# Redesigning a nanobody against a Nostocales toxin

The target was a protein from Nostocales cyanobacteria, described as the cytotoxic translational repressor of a toxin-antitoxin stability system. The binding site combined a strand near its N terminus, a short loop and the neighboring helices.

Target sequence: MSYQVQVLSTAVQQIERLNSQVQQQVMKKLEDLASNPIPEGARNLAVGENLYLVVINEYRIVYHIQEQDLLITVTKVAHSQDY

Starting nanobody: QVQLVESGGGLVQAGGSLRLSCAASGRTFNIKAMGWFRQAQGKEREFVATIRWSDGSTYYTNSVKGRFTISRDDATNTVYLQMNSLKPEDTAIYYCAAIAFTIGGSVTLPENYAYWGQGTQVTVSS

Backbone model:
């Protein structure tokens, strides 16, 4: 059973500003999260809040997991410096 | 980053046919599905039909099943809605829409669609 991945409007805007190659890598990573929401290398940013971070190149993807709903919500996609 | 351009709307008598088309341009590599919603005057926007890019699976709202056919042209990133046996109740603005960033979820929910066309009017006279 795979998760649904929603992307908040602010994160959509962040993804759209990326060059095409990075955008494709980000979207591939989101597809992988749907099947494996906590992959190797994922960091729990706030214990008890189900907030996670994964890294691709110099970009970070921040997302929230709602296990009961099988839902991942992507809240931020930003360059590591903007973090 | 993706533009959707609709065509094919117009005025037709009940029982007639129309074919709508929607061409996607721009960064189309993220498109997961494309389809159609419609909005009649005074009503909420409703799902009509969608085709999934990965496997060509089609989805229809019950009121159009058997009368409307959605299809796609992979080479041109274009979807078509063939509307046969049209009824006055089909009168609405028809919007092309595309799913791009959301993975999974229902194709019938407009919030899962990132890109929208400007709409084309379909009017079916009795």
């Amino acid at each position: 059973m795979s998760y649904q991945v929603q992307v908040l409007s602010t994160a959509v805007q962040q993804i759209e500003r990326l060059n095409s190659q990075v955008q494709q890598q980000v979207m591939k990573k989101l597809e992988d999260l749907a099947s494996n929401p906590i992959p190797e290398g994922a960091r729990n940013l706030a214990v008890g809040e189900n907030l996670y971070l994964v890294v691709i190149n110099e970009y970070r993807i921040v997302y929230h997991i709602q296990e009961q709903d099988l839902l991942i919500t992507v809240t931020k996609v930003a360059h590591s410096q903007d973090y | 980053q993706v533009q959707l351009v609709e065509s094919g709307g117009g005025l037709v008598q009940a029982g007639g046919s129309l074919r709508l088309s929607c061409a996607a341009s721009g960064r189309t590599f993220n498109i997961k599905a494309m389809g159609w919603f419609r909005q009649a005057q005074g009503k909420e926007r409703e799902f009509v039909a969608t085709i999934r890019w990965s496997d060509g699976s089609t989805y229809y709202t019950n009121s159009v099943k058997g009368r409307f056919t959605i299809s796609r042209d992979d080479a041109t990133n274009t979807v078509y809605l063939q509307m046969n046996s049209l009824k006055p109740e089909d009168t609405a603005i028809y919007y092309c829409a595309a799913i791009a960033f959301t993975i999974g979820g229902s194709v019938t929910l407009p919030e899962n669609y990132a890109y929208w066309g400007q709409g084309t009017q379909v009017t079916v006279s009795s």

Residues are numbered sequentially along each chain, without an antibody numbering scheme. Each step made replacements in the template, meaning the best nanobody so far. All structures and binding effects were computed rather than measured, and may be mistaken.

Step 1. Once Phe29 to Leu and Thr102 to Ala were introduced, the nanobody became a tighter predicted binder. In CDR1, Phe29 had rested against target Ser20, Gln23 and Gln24, whereas leucine made no lasting contact. In CDR3, Thr102 had skimmed the target strand from Gln4 to Val7, while alanine grazed only Val5. Binder Ala114 also gained contact with target Val12, so the smaller side chains may have let CDR3 settle better. Both entered the template.

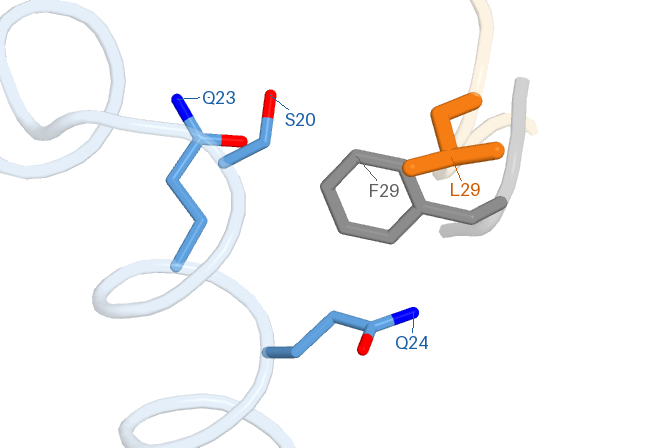
Phe29 to Leu beside target Ser20, Gln23 and Gln24, with the old side chain gray, the new one orange and target residues blue. Dashes in these pictures mark polar contacts in a single prediction; the text counts only contacts that most of the models share.

Step 2. The variant with Gly104 to His and Glu111 to Thr probably bound far worse, according to the prediction. These CDR3 positions had lightly touched target Gln4 and Gln6, respectively, and the variant could not be placed reliably. Such faint contacts explained little, though the loop may have needed glycine's flexibility.

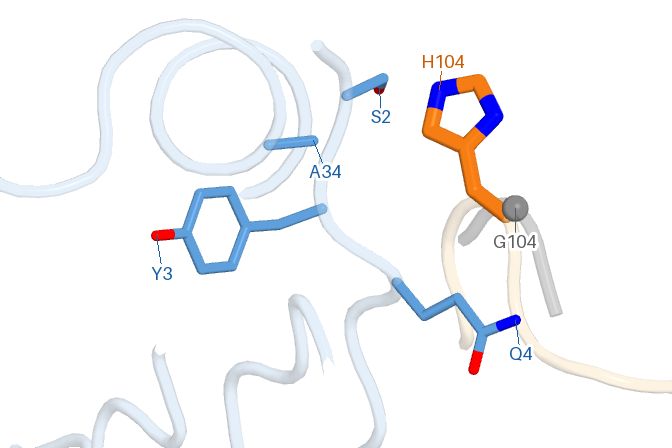
Gly104 to His, with target Ser2, Tyr3, Gln4 and Ala34.

Step 3. The predicted affinity conferred by Arg27 to Ala and Ile103 to His trailed the template's by a wide margin. Arg27 had hydrogen-bonded to the target backbone at Glu16 and Leu18. Ile103 had paired its backbone with target Val5 and nestled among Val5, Met27, Leu30 and Glu31. No dependable complex emerged, perhaps because polar histidine suited that largely greasy patch poorly, although losing arginine could also have mattered.

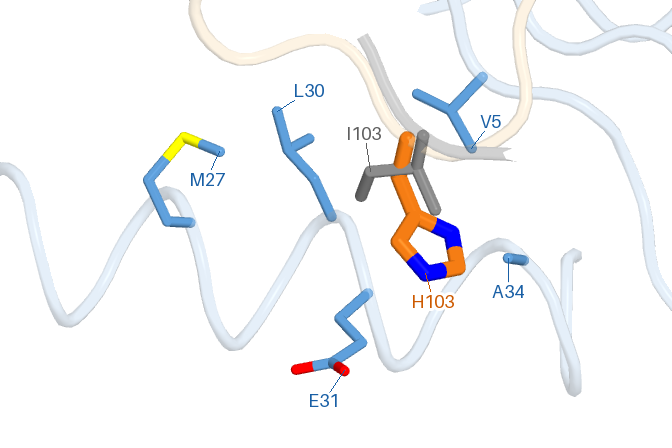
Ile103 to His, with target Val5, Met27, Leu30 and Glu31.

Step 4. With Ile99 to Phe and Asn112 to Leu, the nanobody was expected to bind far more tightly than the template. Asn112 had only brushed target Gln6, but leucine lay against both Gln6 and Leu8, plausibly burying more nonpolar surface. Neither residue at CDR3 position 99 made steady target contact, though an effect on loop shape was possible. Binder Ser106 gained a backbone hydrogen bond to target Gln6, and binder Arg27 and Lys32 met target Ser20 and Met27, respectively. Meanwhile, Arg27 lost its bond to target Glu16, and binder Phe101 left target Val7. Both replacements were carried forward.

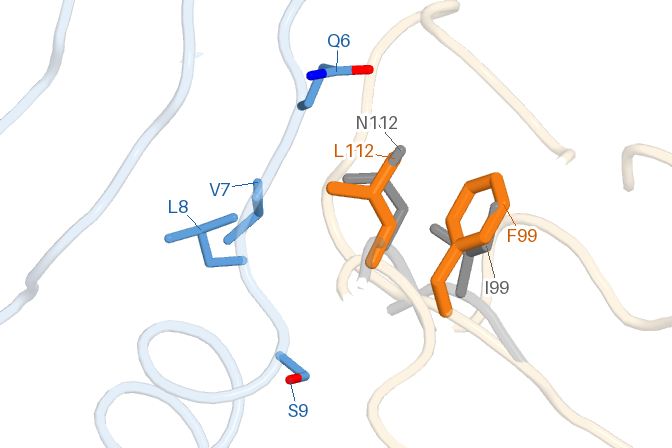
Asn112 to Leu and Ile99 to Phe, with target Gln6 through Ser9 and the old binder overlaid on the new pose.

Step 5. Introducing Arg27 to Gly and Tyr113 to Leu made a much weaker predicted binder, with no clear docking position. Arg27 had leaned on target Ser20, while Tyr113 had scarcely reached target Ser9. The tyrosine may have supported CDR3 itself, but its role could not be separated from arginine's.

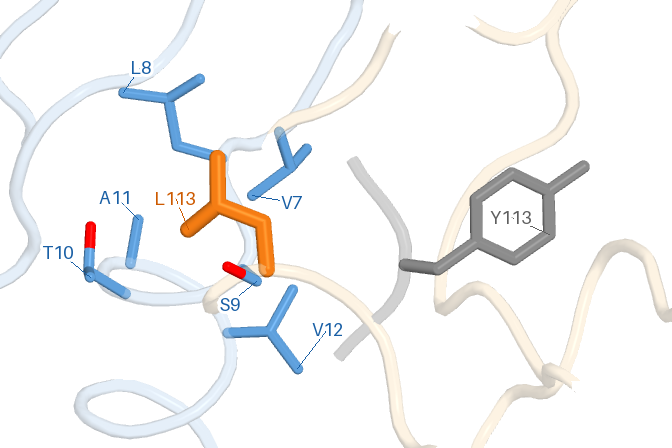
Tyr113 to Leu, overlaid on the template's pose, with target Val7 through Val12.

Step 6. The variant carrying Asn30 to Gly and Phe101 to Tyr was predicted to bind far worse. Asn30's hydrogen bond to target Gln23 disappeared, leaving glycine faintly touching target Met27. Tyrosine kept phenylalanine's contacts with target Val12, Ile15 and Met27, but its hydroxyl may have been costly in that hydrophobic setting. Binder Lys32 and Ile103 both lost their packing against target Met27, and binder Arg27 traded target Ser20 for a bond to the Glu16 backbone.

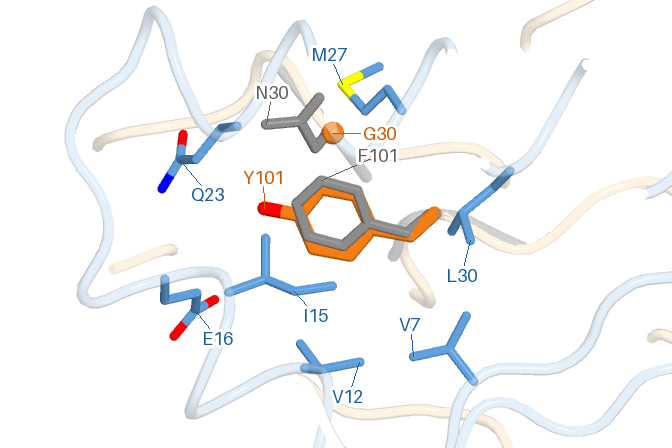
Phe101 to Tyr and Asn30 to Gly, with target residues including Val12, Ile15, Gln23 and Met27.

Step 7. The computed affinity with Arg27 to Lys and Tyr113 to Glu fell far below the template's. The old residues had contacted target Ser20 and, marginally, Ser9, and the new complex was too uncertain to interpret. Since lysine preserved the positive charge, exchanging an aromatic ring for an acid seemed the likelier cause.

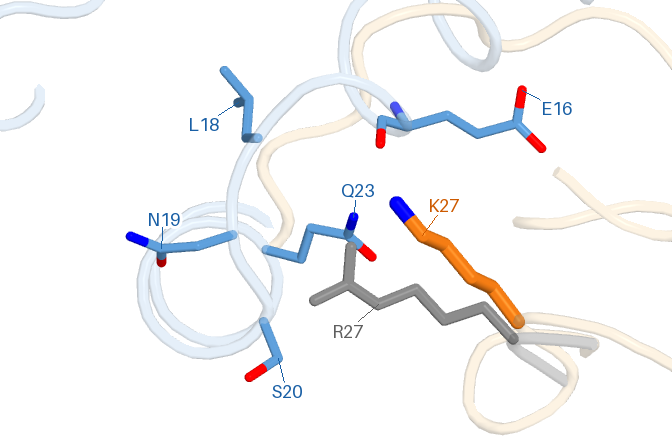
Arg27 to Lys, overlaid on the template's pose, with target Glu16, Leu18, Asn19, Ser20 and Gln23.

Step 8. Gly105 to Lys and Leu112 to Arg gave a variant expected to bind much more weakly than the template. Gly105 had grazed target Gln4 and Gln6, and Leu112 had covered target Gln6 and Leu8. The variant found no convincing fit, possibly because long, charged side chains crowded the strand and sacrificed a hydrophobic contact.

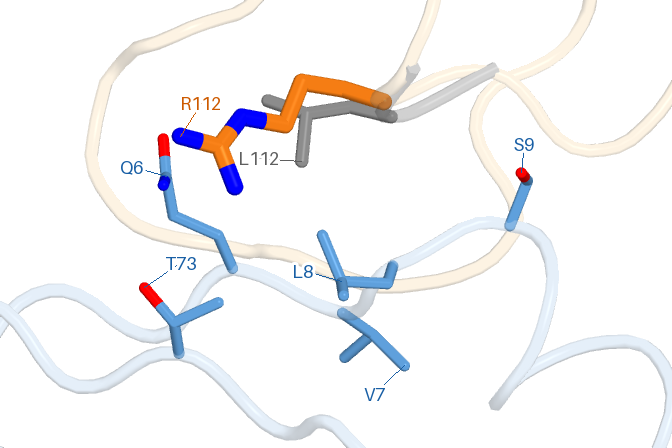
Leu112 to Arg, overlaid on the template's pose, with target Gln6 through Ser9 and Thr73.

Step 9. Once Leu112 to Phe and Tyr115 to Gly were in place, predicted binding became far weaker, and the nanobody's position was uncertain. Tyr115 had both hydrogen-bonded to and pressed against target Glu16, using a side chain that glycine lacks. Phenylalanine kept position 112 hydrophobic but may have been too bulky beside target Gln6 and Leu8.

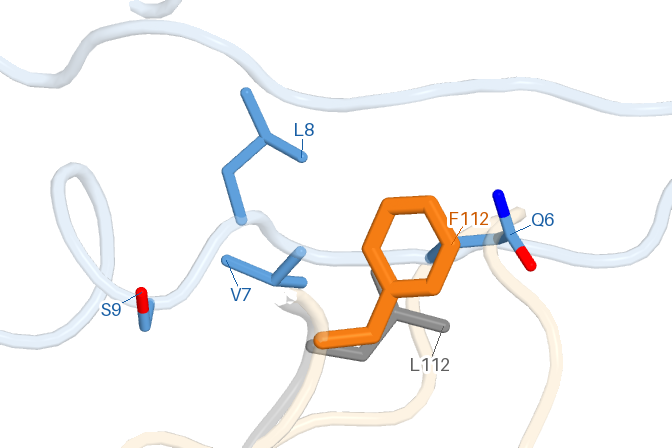
Leu112 to Phe, overlaid on the template's pose, with target Gln6 through Ser9.

Step 10. As modelled, the Ser106 to Ile and Glu111 to His variant probably bound far worse. Ser106 had hydrogen-bonded to target Gln6, and Glu111 to target Ser9, both through the binder's backbone. No trustworthy arrangement was found, so the new side chains may have disturbed the loop shape that presented those backbone groups.

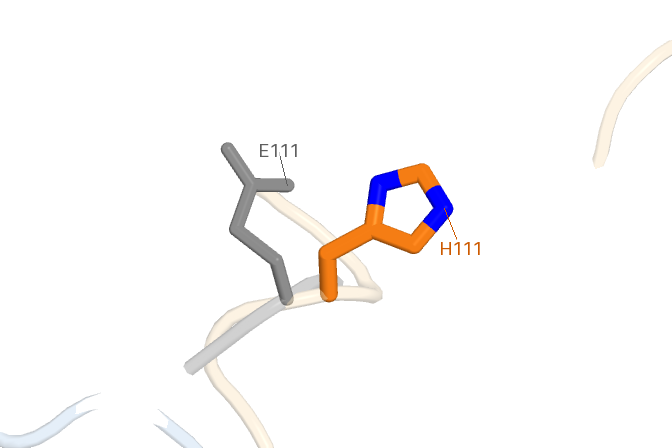
Glu111 to His, overlaid on the template's pose, with no target residue near enough to draw.

Step 11. The modelled affinity from Gly104 to Gln and Tyr113 to Thr lagged far behind the template's, and the binding geometry was unresolved. Gly104 had only brushed target Gln4 and Val5, as Tyr113 had target Ser9. Both positions had featured in earlier losses, suggesting structural roles that their contacts did not reveal.

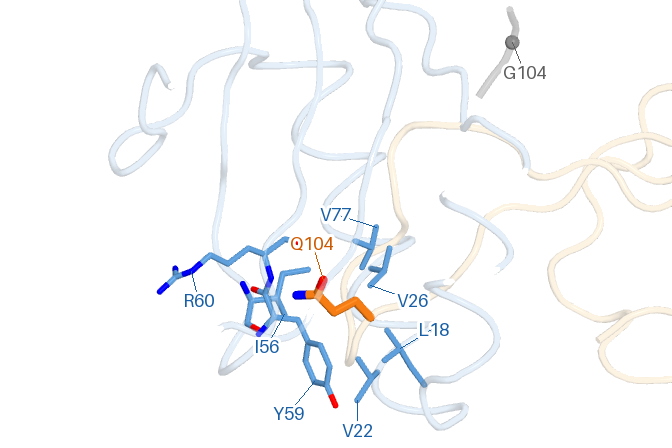
Gly104 to Gln, overlaid on the template's pose, with target residues including Leu18, Val22, Ile56 and Tyr59.

Step 12. With Ala114 to Met and Tyr115 to Arg, binding was expected to be far weaker than the template's. Ala114 had sat against target Ser9 and Val12, where methionine may have lacked room. Arginine could in principle have paired with target Glu16, the tyrosine's partner, but no reliable structure supported that idea.

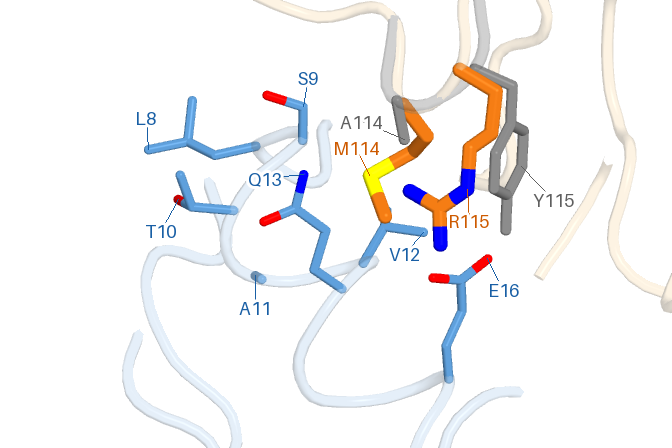
Ala114 to Met and Tyr115 to Arg, overlaid on the template's pose, with target residues including Ser9, Val12 and Glu16.

Step 13. After Ile103 to Gln and Glu111 to Ser, the nanobody became a far weaker predicted binder with no settled orientation. Glutamine put a polar amide where isoleucine had met target Val5, Met27, Leu30 and Glu31, echoing the earlier histidine. Serine might also have unsettled the backbone bonds from position 111 to target Ser9.

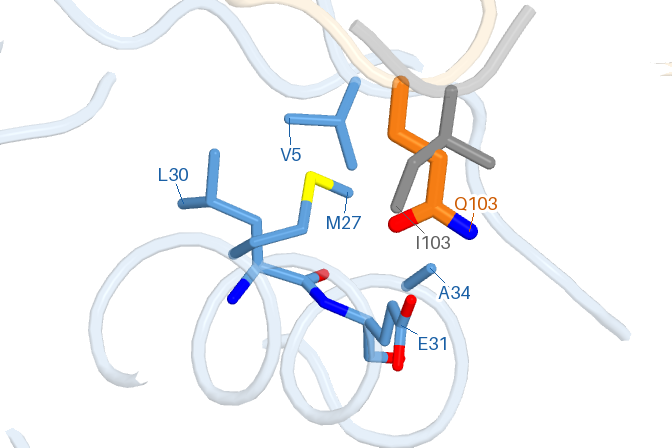
Ile103 to Gln, overlaid on the template's pose, with target Val5, Met27, Leu30 and Glu31.

Step 14. The variant with Ala100 to Ile and Ala102 to Val was computed to bind far worse, and its placement was doubtful. Ala100 had lightly touched target Val7 and Val12, and Ala102 the target strand from Val5 to Val7. Branched side chains on either side of binder Phe101 may have kept CDR3 from lying close.

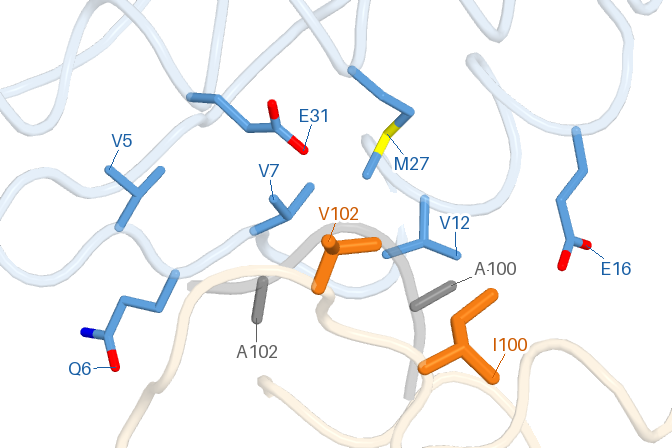
Ala100 to Ile and Ala102 to Val, with target residues including Val5, Gln6, Val7 and Val12.

Step 15. The affinity predicted for Ala102 to Thr with Leu112 to Phe fell far short of the template's, with no credible complex to inspect. Both added bulk along target Val5 through Leu8, where alanine had made glancing contact and leucine had fitted closely. Threonine had been accommodated in the starting design, which pointed toward phenylalanine, but neither was tested alone.

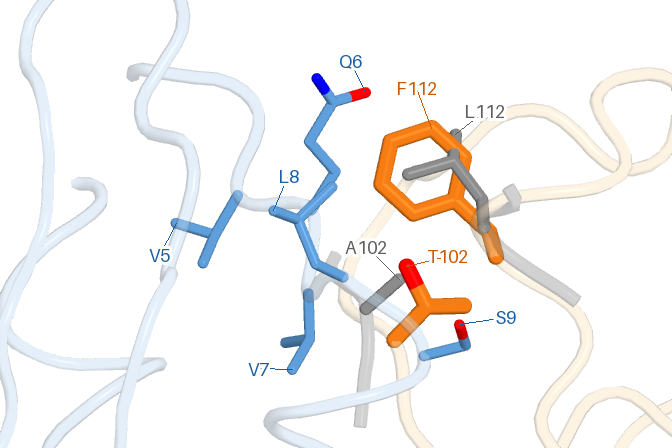
Leu112 to Phe and Ala102 to Thr, with target Val5 through Ser9.

Step 16. The Asn30 to Arg and Leu112 to Gly variant was expected to bind much more weakly than the template, and could not be positioned with confidence. Glycine removed the side chain that had met target Gln6 and Leu8, while arginine may have been too long to reproduce asparagine's hydrogen bond to target Gln23.

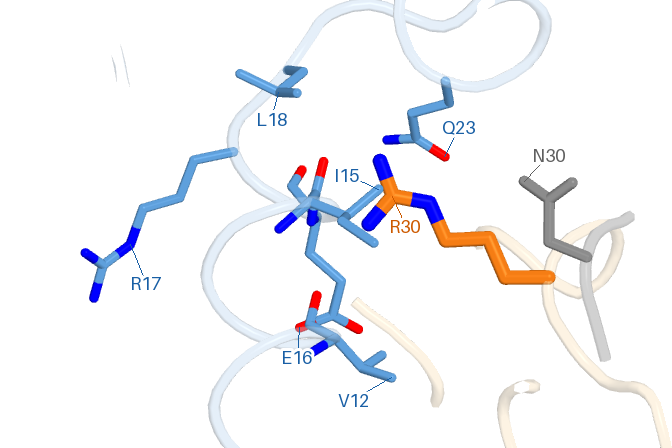
Asn30 to Arg, overlaid on the template's pose, with target residues including Ile15, Glu16 and Gln23.

The best design was the template from step 4, carrying Phe29 to Leu, Ile99 to Phe, Thr102 to Ala and Asn112 to Leu. It was predicted to bind far better than the starting nanobody, through a confidently modelled interface.

Final nanobody: QVQLVESGGGLVQAGGSLRLSCAASGRTLNIKAMGWFRQAQGKEREFVATIRWSDGSTYYTNSVKGRFTISRDDATNTVYLQMNSLKPEDTAIYYCAAFAFAIGGSVTLPELYAYWGQGTQVTVSS

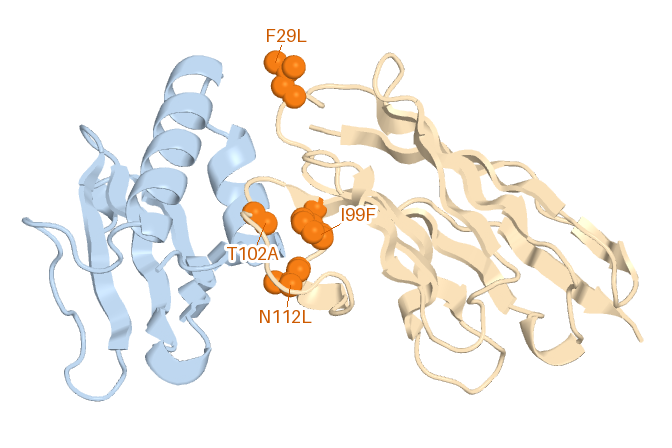
The final complex, with the target pale blue, the binder pale orange and side chains that differ from the start as orange spheres.

Overall, the predictions favored a binder whose CDR3 combined hydrophobic packing with backbone hydrogen bonds. The preferred side chains were a nonpolar ring at 101 against target Val12, Ile15 and Met27, isoleucine at 103 against target Val5, Met27 and Leu30, and leucine at 112 against target Gln6 and Leu8. The binder's backbone at 103, 106 and 111 bonded to target Val5, Gln6 and Ser9, respectively. Around this core, binder Asn30 and Tyr115 supplied hydrogen bonds to target Gln23 and Glu16.

The predictions also favored keeping binder positions 100, 102, 104, 105 and 114 small, and retaining Arg27, Ser106, Glu111 and Tyr113. They disfavored added polarity at 101 or 103, and a charged, aromatic or absent side chain at 112. Because every replacement came with a partner, these preferences remained inferences from pairs.